The target is calpastatin, possibly a single domain of it.

Target sequence: MSNQITDDPFNLQRFIDGQETGFTPQYHAQTFSTALKEVKNGKKVTHWIWYVFPVIQGLWGGRNNDLYNIQTLDEAKAYLKHPILSSRLRDITIALLNQKHTLYPINIFGYKDVHKVLSCMTLFYYVSKDKLFKDVIDKYYKGKFHQETLTILEHLSIL

Starting minibinder sequence: SEMLRAIREMVDSLVNADDNDPEDLKALAGALEEALFILQELLTAVQGAGDYAGSPAGQEAIRVIREQKRRARARLAEVRRRM

Modelled complex:
Amino acid sequence: MSNQITDDPFNLQRFIDGQETGFTPQYHAQTFSTALKEVKNGKKVTHWIWYVFPVIQGLWGGRNNDLYNIQTLDEAKAYLKHPILSSRLRDITIALLNQKHTLYPINIFGYKDVHKVLSCMTLFYYVSKDKLFKDVIDKYYKGKFHQETLTILEHLSIL
Amino acid sequence: SEMLRAIREMVDSLVNADDNDPEDLKALAGALEEALFILQELLTAVQGAGDYAGSPAGQEAIRVIREQKRRARARLAEVRRRM
């Protein structure tokens, strides 16, 4: 068996590792499978936000955020081209749109994470224009993008 | 109703949060501000709902919304003092 590591210039493997194991520098956390189940049930009750709904660097810090924050527009584009990560992000976003437990995203994600989800949807809509991410923003956030995220993304787009 | 249960759940979670981390306190204050905006919009909508506003169900909704506003406002002041 080859030990050669596939070329991964953004280290997207870190998201796969978090999603598969729940091992993080900061917490005993949970897998993507658990995250999907909790979103379908309308309530996040365990820790998994950083590698399931990643955000652009510049807004949230700390050991897990520093590991999982997306650094560049090219990294976000690569995330959406990754066959596993793109499929998983799409699956959990569809689950969020389809759950019928509440219309208030703070009751799903809690006060610590509710704006991270908006930031994540803003980021991936910005780089893809995929309606899926806009549908979350429209349904749960009254069509209002995460403005601090947009400011960072606009700055990045002119570098 | 489902609305009244949802707003009680929302405010309960914010009032019962126990955080000392500055980033979490900022997030909590922001969430309380958003909750107060939602509660005010709901209060205005119920008060303007014609015959429903005067009905026992409408009056109960007004009482619950006002109670949740008081709770959220008090908590916001407390959180801001810790910031």
């Amino acid at each position: 068996m080859s030990n050669q590591i596939t070329d991964d210039p953004f280290n997207l493997q870190r998201f796969i590792d978090g999603q598969e194991t729940g091992f993080t520098p900061q917490y005993h956390a949970q897998t993507f499978s658990t995250a999907l189940k909790e979103v379908k049930n309308g309530k996040k009750v365990t820790h998994w936000i950083w590698y399931v709904f990643p955000v652009i660097q510049g807004l949230w810090g700390g050991r897990n955020n520093d590991l999982y924050n997306i650094q560049t527009l090219d990294e976000a584009k690569a995330y959406l081209k990754h066959p596993i990560l793109s499929s998983r992000l799409r699956d959990i976003t569809i689950a969020l749109l389809n759950q019928k437990h509440t219309l208030y995203p703070i009751n799903i994600f809690g006060y610590k994470d509710v704006h991270k989800v908006l930031s994540c949807m803003t980021l991936f809509y910005y780089v893809s224009k995929d309606k899926l991410f806009k549908d979350v923003i429209d349904k749960y956030y009254k069509g209002k993008f995460h403005q601090e995220t947009l400011t960072i993304l606009e700055h990045l787009s002119i570098l | 109703s489902e609305m009244l249960r949802a707003i009680r759940e929302m405010v309960d979670s914010l009032v019962n949060a126990d955080d000392n981390d500055p980033e979490d306190l900022k997030a909590l204050a922001g969430a309380l501000e958003e909750a107060l905006f939602i509660l005010q919009e709901l209060l205005t909508a119920v008060q303007g709902a014609g015959d429903y506003a005067g009905s026992p169900a409408g009056q109960e909704a007004i009482r619950v919304i006002r109670e949740q506003k008081r709770r959220a406002r008090a908590r916001l002041a407390e959180v801001r003092r810790r910031m």

All structures and outcomes here are computed predictions, with no experimental check.

## Step 1: E34N

With E34N in binder helix 2, predicted binding drops. The glutamate packs against target H115 and hydrogen-bonds to it, while asparagine keeps no stable contact, probably because it is too short to reach. The starting design remains the parent sequence, the best so far and the base for the next edit.

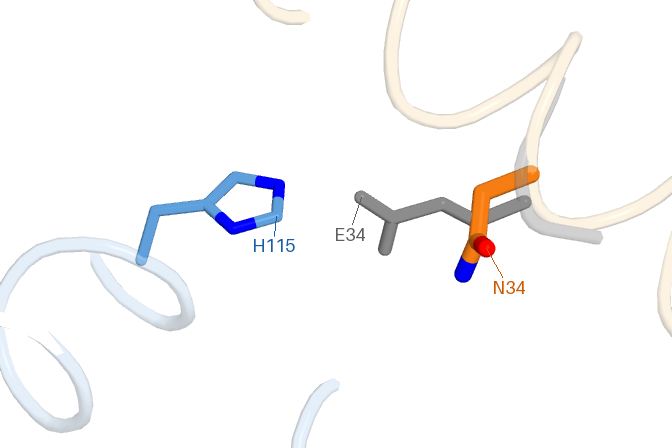
E34N beside target H115, with the old side chain gray, the new one orange and target residues blue. Each close-up shows one of several predicted models, with close polar atoms joined by dashes; the text counts only contacts that most of the models share.

## Step 2: A6Q

A6Q, in helix 1, is predicted to be beneficial. Alanine rests against target Y104 and makes a backbone hydrogen bond to target N107. Glutamine keeps both contacts, packs against target T102, and hydrogen-bonds to T102 and the backbone of H101. Its longer reach and amide tip seem well suited to this loop. Binder A27 also meets target Y111. A6Q joins the parent sequence.

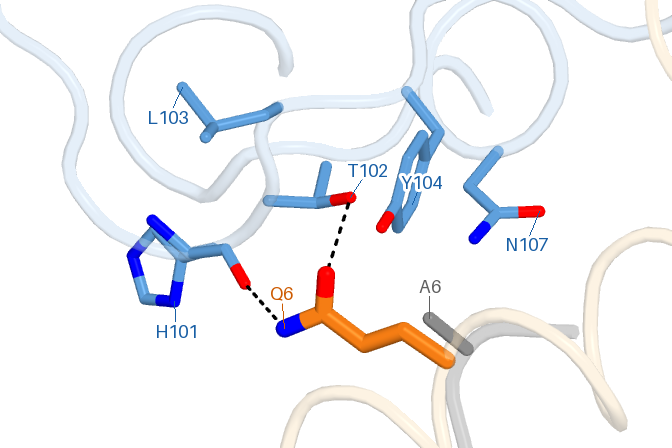
A6Q with target H101, T102, L103, Y104 and N107.

## Step 3: Q6G

Under Q6G, the modelled interface becomes weaker. Position 6 retains only its backbone hydrogen bond to target N107, and binder I38 loses contact with target Y104. The missing side chain is the likely cause, though glycine may also loosen helix 1. Q6 stays.

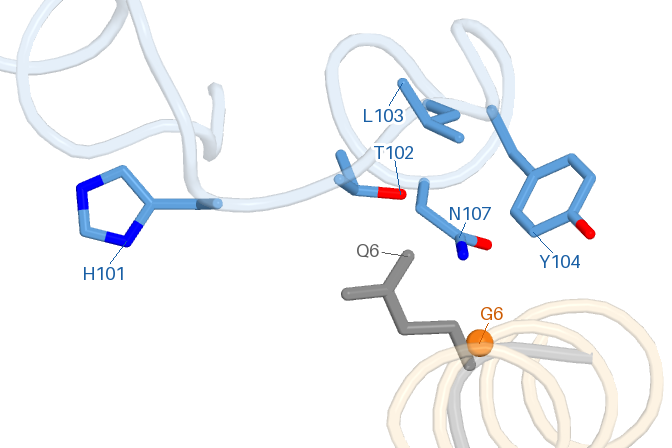
Q6G with target H101 through Y104, and N107.

## Step 4: A27L

Predicted engagement of the target persists about unchanged with A27L in helix 2. Leucine keeps alanine's contact with target Y111 and reaches K112 too. Binder Q6 and M10 gain packing against target L103 and Y104 respectively, but Q6 loses its hydrogen bond to target T102. These shifts may offset each other, and A27 is retained.

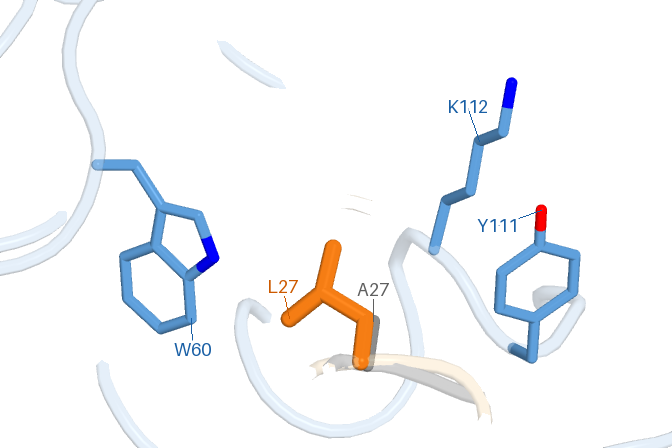
A27L near target W60, Y111 and K112.

## Step 5: A31W

Should A31W be adopted, the target is expected to be held more weakly. The helix 2 alanine sits against target Y111, whereas tryptophan lies against I106, V114 and H115, hydrogen-bonding to the last. Helix 1 gains some packing, but binder A27 leaves target Y111, and binder Q6 and E34 lose hydrogen bonds to target T102 and H115. The bulky ring seems to disturb the surrounding fit, so A31 stays.

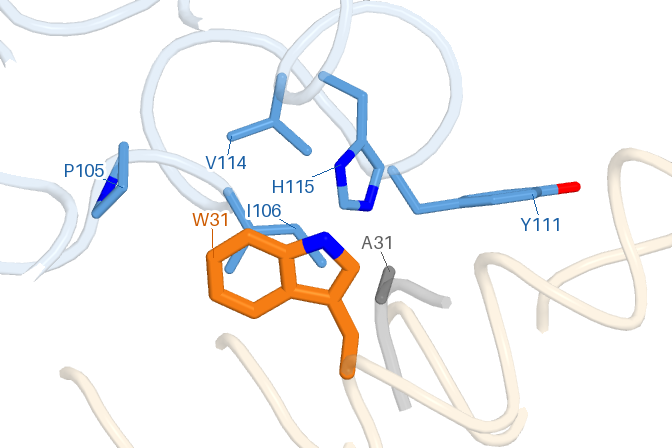
A31W among target P105, I106, Y111, V114 and H115.

## Step 6: A35K

With A35K in helix 2, predicted binding drops sharply. Alanine only grazes target I106. The lysine variant cannot be placed reliably on the target, so no new contacts can be read. A long, charged side chain plausibly fits poorly beside that hydrophobic residue. The edit is dropped.

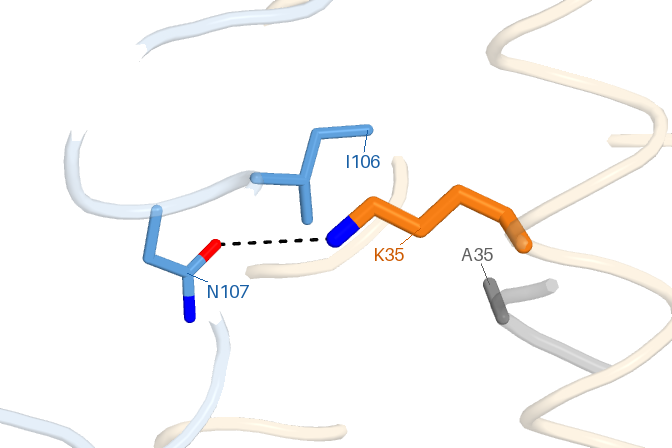
A35K near target I106 and N107.

## Step 7: E23S

E23S, in helix 2, is computed to be inconsequential. Glutamate brushes target L59, W60 and G61, and serine has no lasting contact, suggesting a peripheral position. Binder M10 and D24 gain packing against target Y104 and Y111, while Q6 loses its hydrogen bond to the target's H101 backbone. The parent sequence keeps E23.

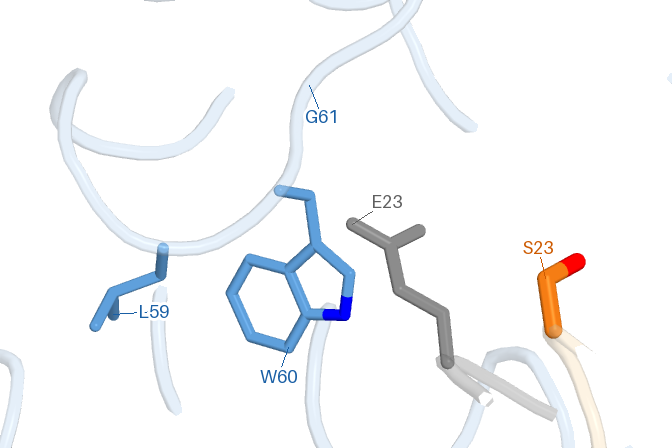
E23S near target L59, W60 and G61.

## Step 8: D24P

Under D24P, the predicted interface becomes much weaker. Aspartate, in helix 2, packs against target K112 and forms a salt bridge with it. Proline touches target Y111 and K112 but cannot pair with the charge. The hydrogen bond to the target's H101 backbone also passes from binder Q6 to R5. Both the lost salt bridge and proline's constraint on the helix could contribute. D24 stays.

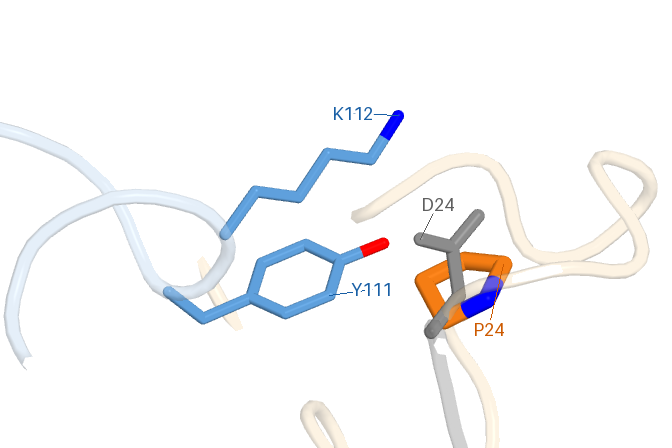
D24P beside target Y111 and K112.

## Step 9: A35V

Modelled engagement by the A35V variant stays about level with the parent sequence. Valine, like alanine, only skims target I106, and binder M10 picks up target Y104. Position 35 apparently tolerates a small nonpolar side chain far better than lysine. The edit is not carried forward.

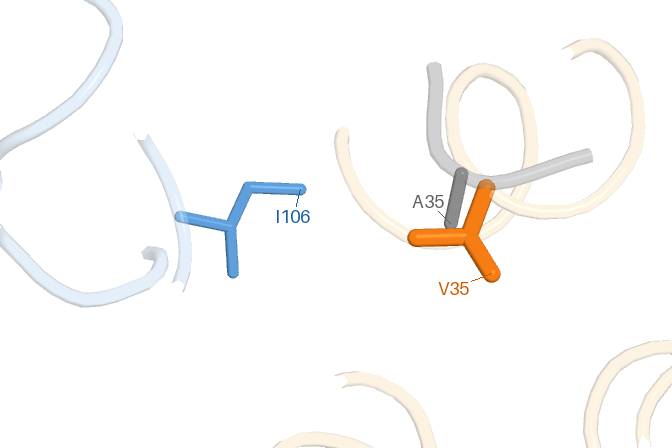
A35V beside target I106.

## Step 10: D19A

Should D19A be adopted, the target is predicted to be held more tightly. In the parent sequence, this binder loop aspartate hardly reaches target Y111. Alanine packs against the tyrosine, as binder D24 now does, and binder M10 meets target Y104. A small, uncharged side chain may let the loop settle against the aromatic ring. The parent sequence becomes A6Q+D19A.

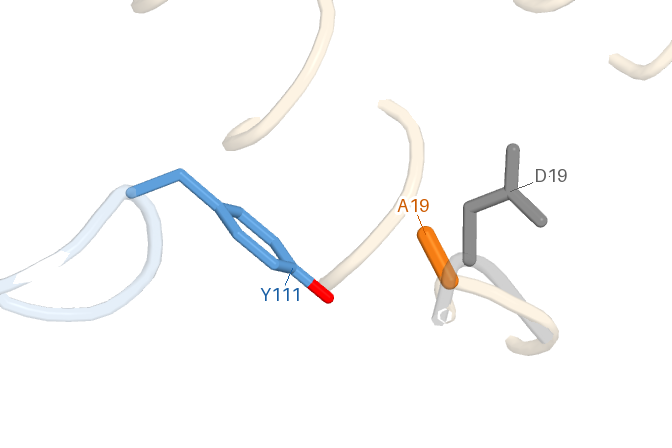
D19A beside target Y111.

## Step 11: F37V

With F37V in helix 2, predicted binding holds steady. Phenylalanine lies against target K142, which the shorter valine scarcely reaches. That packing appears to contribute little, and the parent sequence is unchanged.

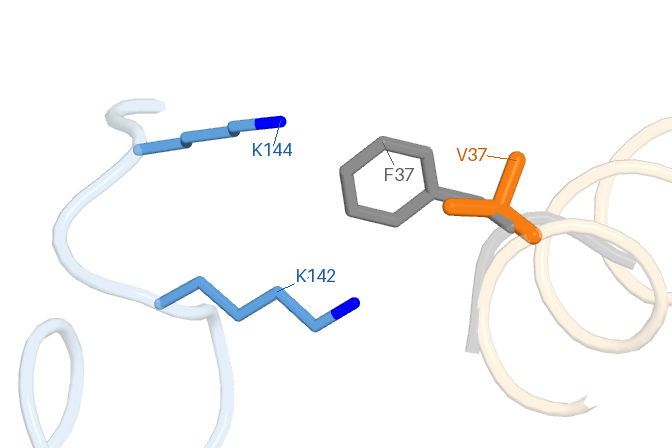
F37V near target K142 and K144.

## Step 12: R5Q

The computed effect of R5Q, in helix 1, is negligible. Arginine makes only glancing contact with target H101 and glutamine has no persistent partner, so there is probably little to lose. R5 stays.

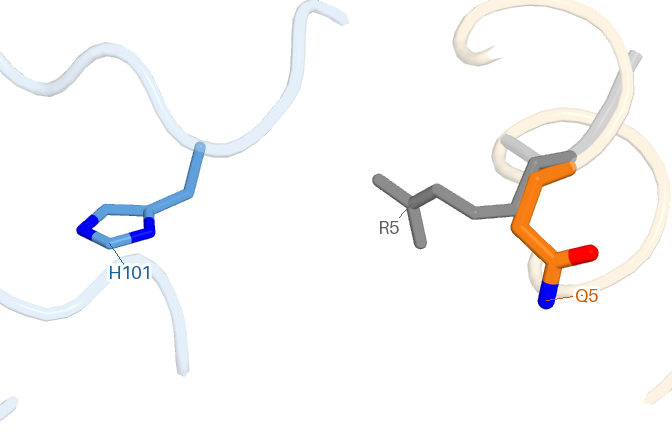
R5Q near target H101.

## Step 13: F37W

Under F37W, the modelled interface becomes neither stronger nor weaker. The larger ring packs against target K144 in place of K142. Trading one lysine for another seems an even exchange, consistent with the tolerance for valine here. F37 is retained.

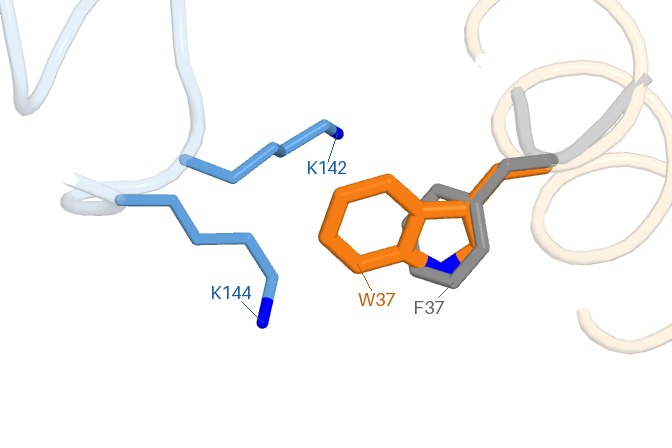
F37W near target K142 and K144.

## Step 14: A27L

Predicted engagement is essentially unchanged when A27L is made on the A6Q+D19A parent sequence. Either side chain contacts target Y111. With leucine, binder A19 and D24 lose their packing against that tyrosine, and binder F37 leaves target K142. The contacts do not explain why these losses have no clear cost. A27 stays.

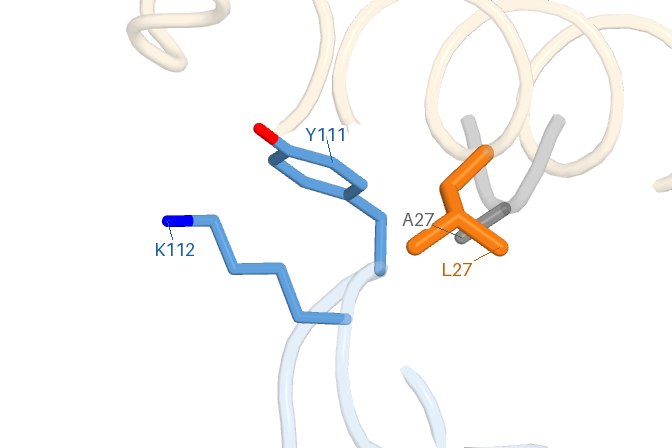
A27L beside target Y111 and K112.

## Step 15: E9Q

Should E9Q be adopted, the target is expected to be held about equally tightly. Glutamate and glutamine both pack from helix 1 against target N107, suggesting that the charge is dispensable. The parent sequence keeps E9.

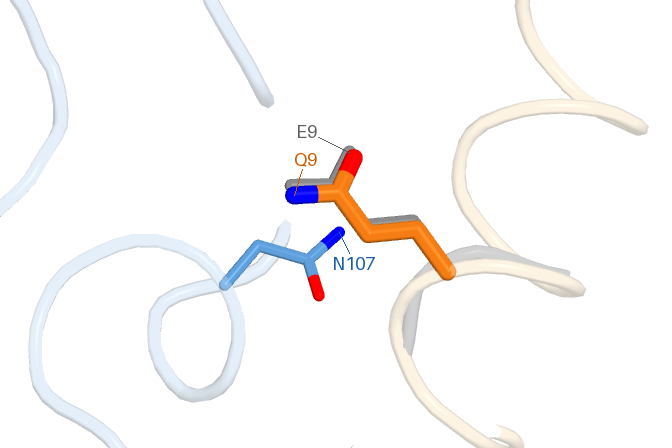
E9Q beside target N107.

## Step 16: A45E

With A45E, computed binding holds steady. Neither residue at this helix 2 position makes sustained contact with the target, which probably explains why the added charge matters little. The edit is left out.

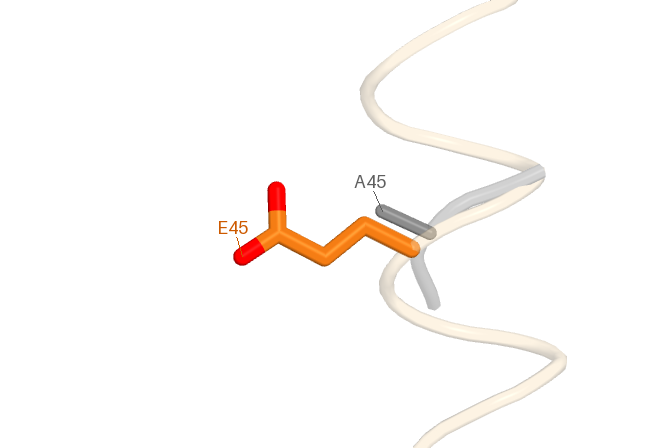
A45E, with no target residue close enough to draw.

## Step 17: D18E

D18E, in the binder loop, is predicted to make little difference. Both residues hydrogen-bond to target Y111 through their backbone, so side chain length seems unimportant to that contact. D18 stays.

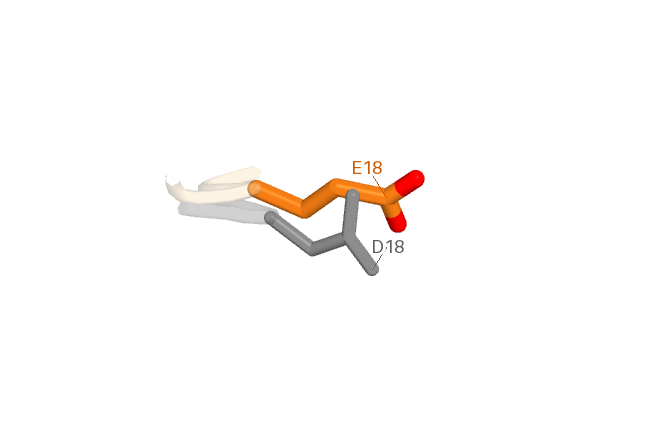
D18E, with no target residue near enough to be shown.

## Step 18: E34L

Under E34L, the predicted interface becomes stronger. In the current parent sequence, the glutamate merely brushes target K144. Leucine packs against target I106, V114, H115 and Y141, a largely hydrophobic and aromatic patch that likely suits it better than glutamate or the short, polar asparagine. Binder Q6 and L42 gain packing against target L103 and Y104. Q6 loses its hydrogen bond to target T102, and target Y111 loses the hydrogen bond from binder D18 and the packing from D24. E34L is kept.

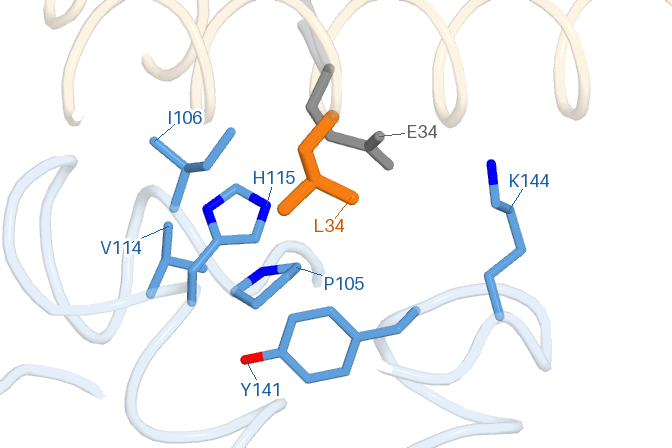
E34L among target P105, I106, V114, H115, Y141 and K144.

## Resulting design

The best variant is A6Q+D19A+E34L, with a confidently modelled interface and predicted binding far better than the starting design's.

Its sequence: SEMLRQIREMVDSLVNADANDPEDLKALAGALELALFILQELLTAVQGAGDYAGSPAGQEAIRVIREQKRRARARLAEVRRRM

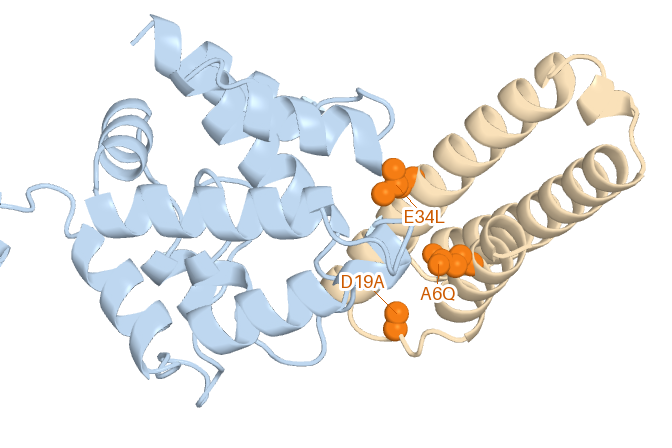
The whole complex, with the target pale blue, the binder pale orange and side chains that differ from the start as orange spheres.

## What the target wants

The predictions favor nonpolar cover for target Y104, I106 and Y111. Binder I7, M10, I38 and L42 meet Y104, while M10 and L14 meet I106. Binder A17, A19, A27, L28 and A31 surround Y111, with alanine preferred over aspartate at 19. Position 34 does best with a hydrophobic leucine reaching target I106, V114, H115 and Y141.

The favored polar residues are glutamine at binder position 6, hydrogen-bonding to the target backbone at H101 and L103, and aspartate at 24, paired with target K112. The edits tried at binder positions 5, 9, 18, 23, 27, 37 and 45 change little. The predictions argue against glycine at 6, a bulky tryptophan at 31 and a short, polar asparagine at 34, and most strongly against proline at 24 and lysine at 35.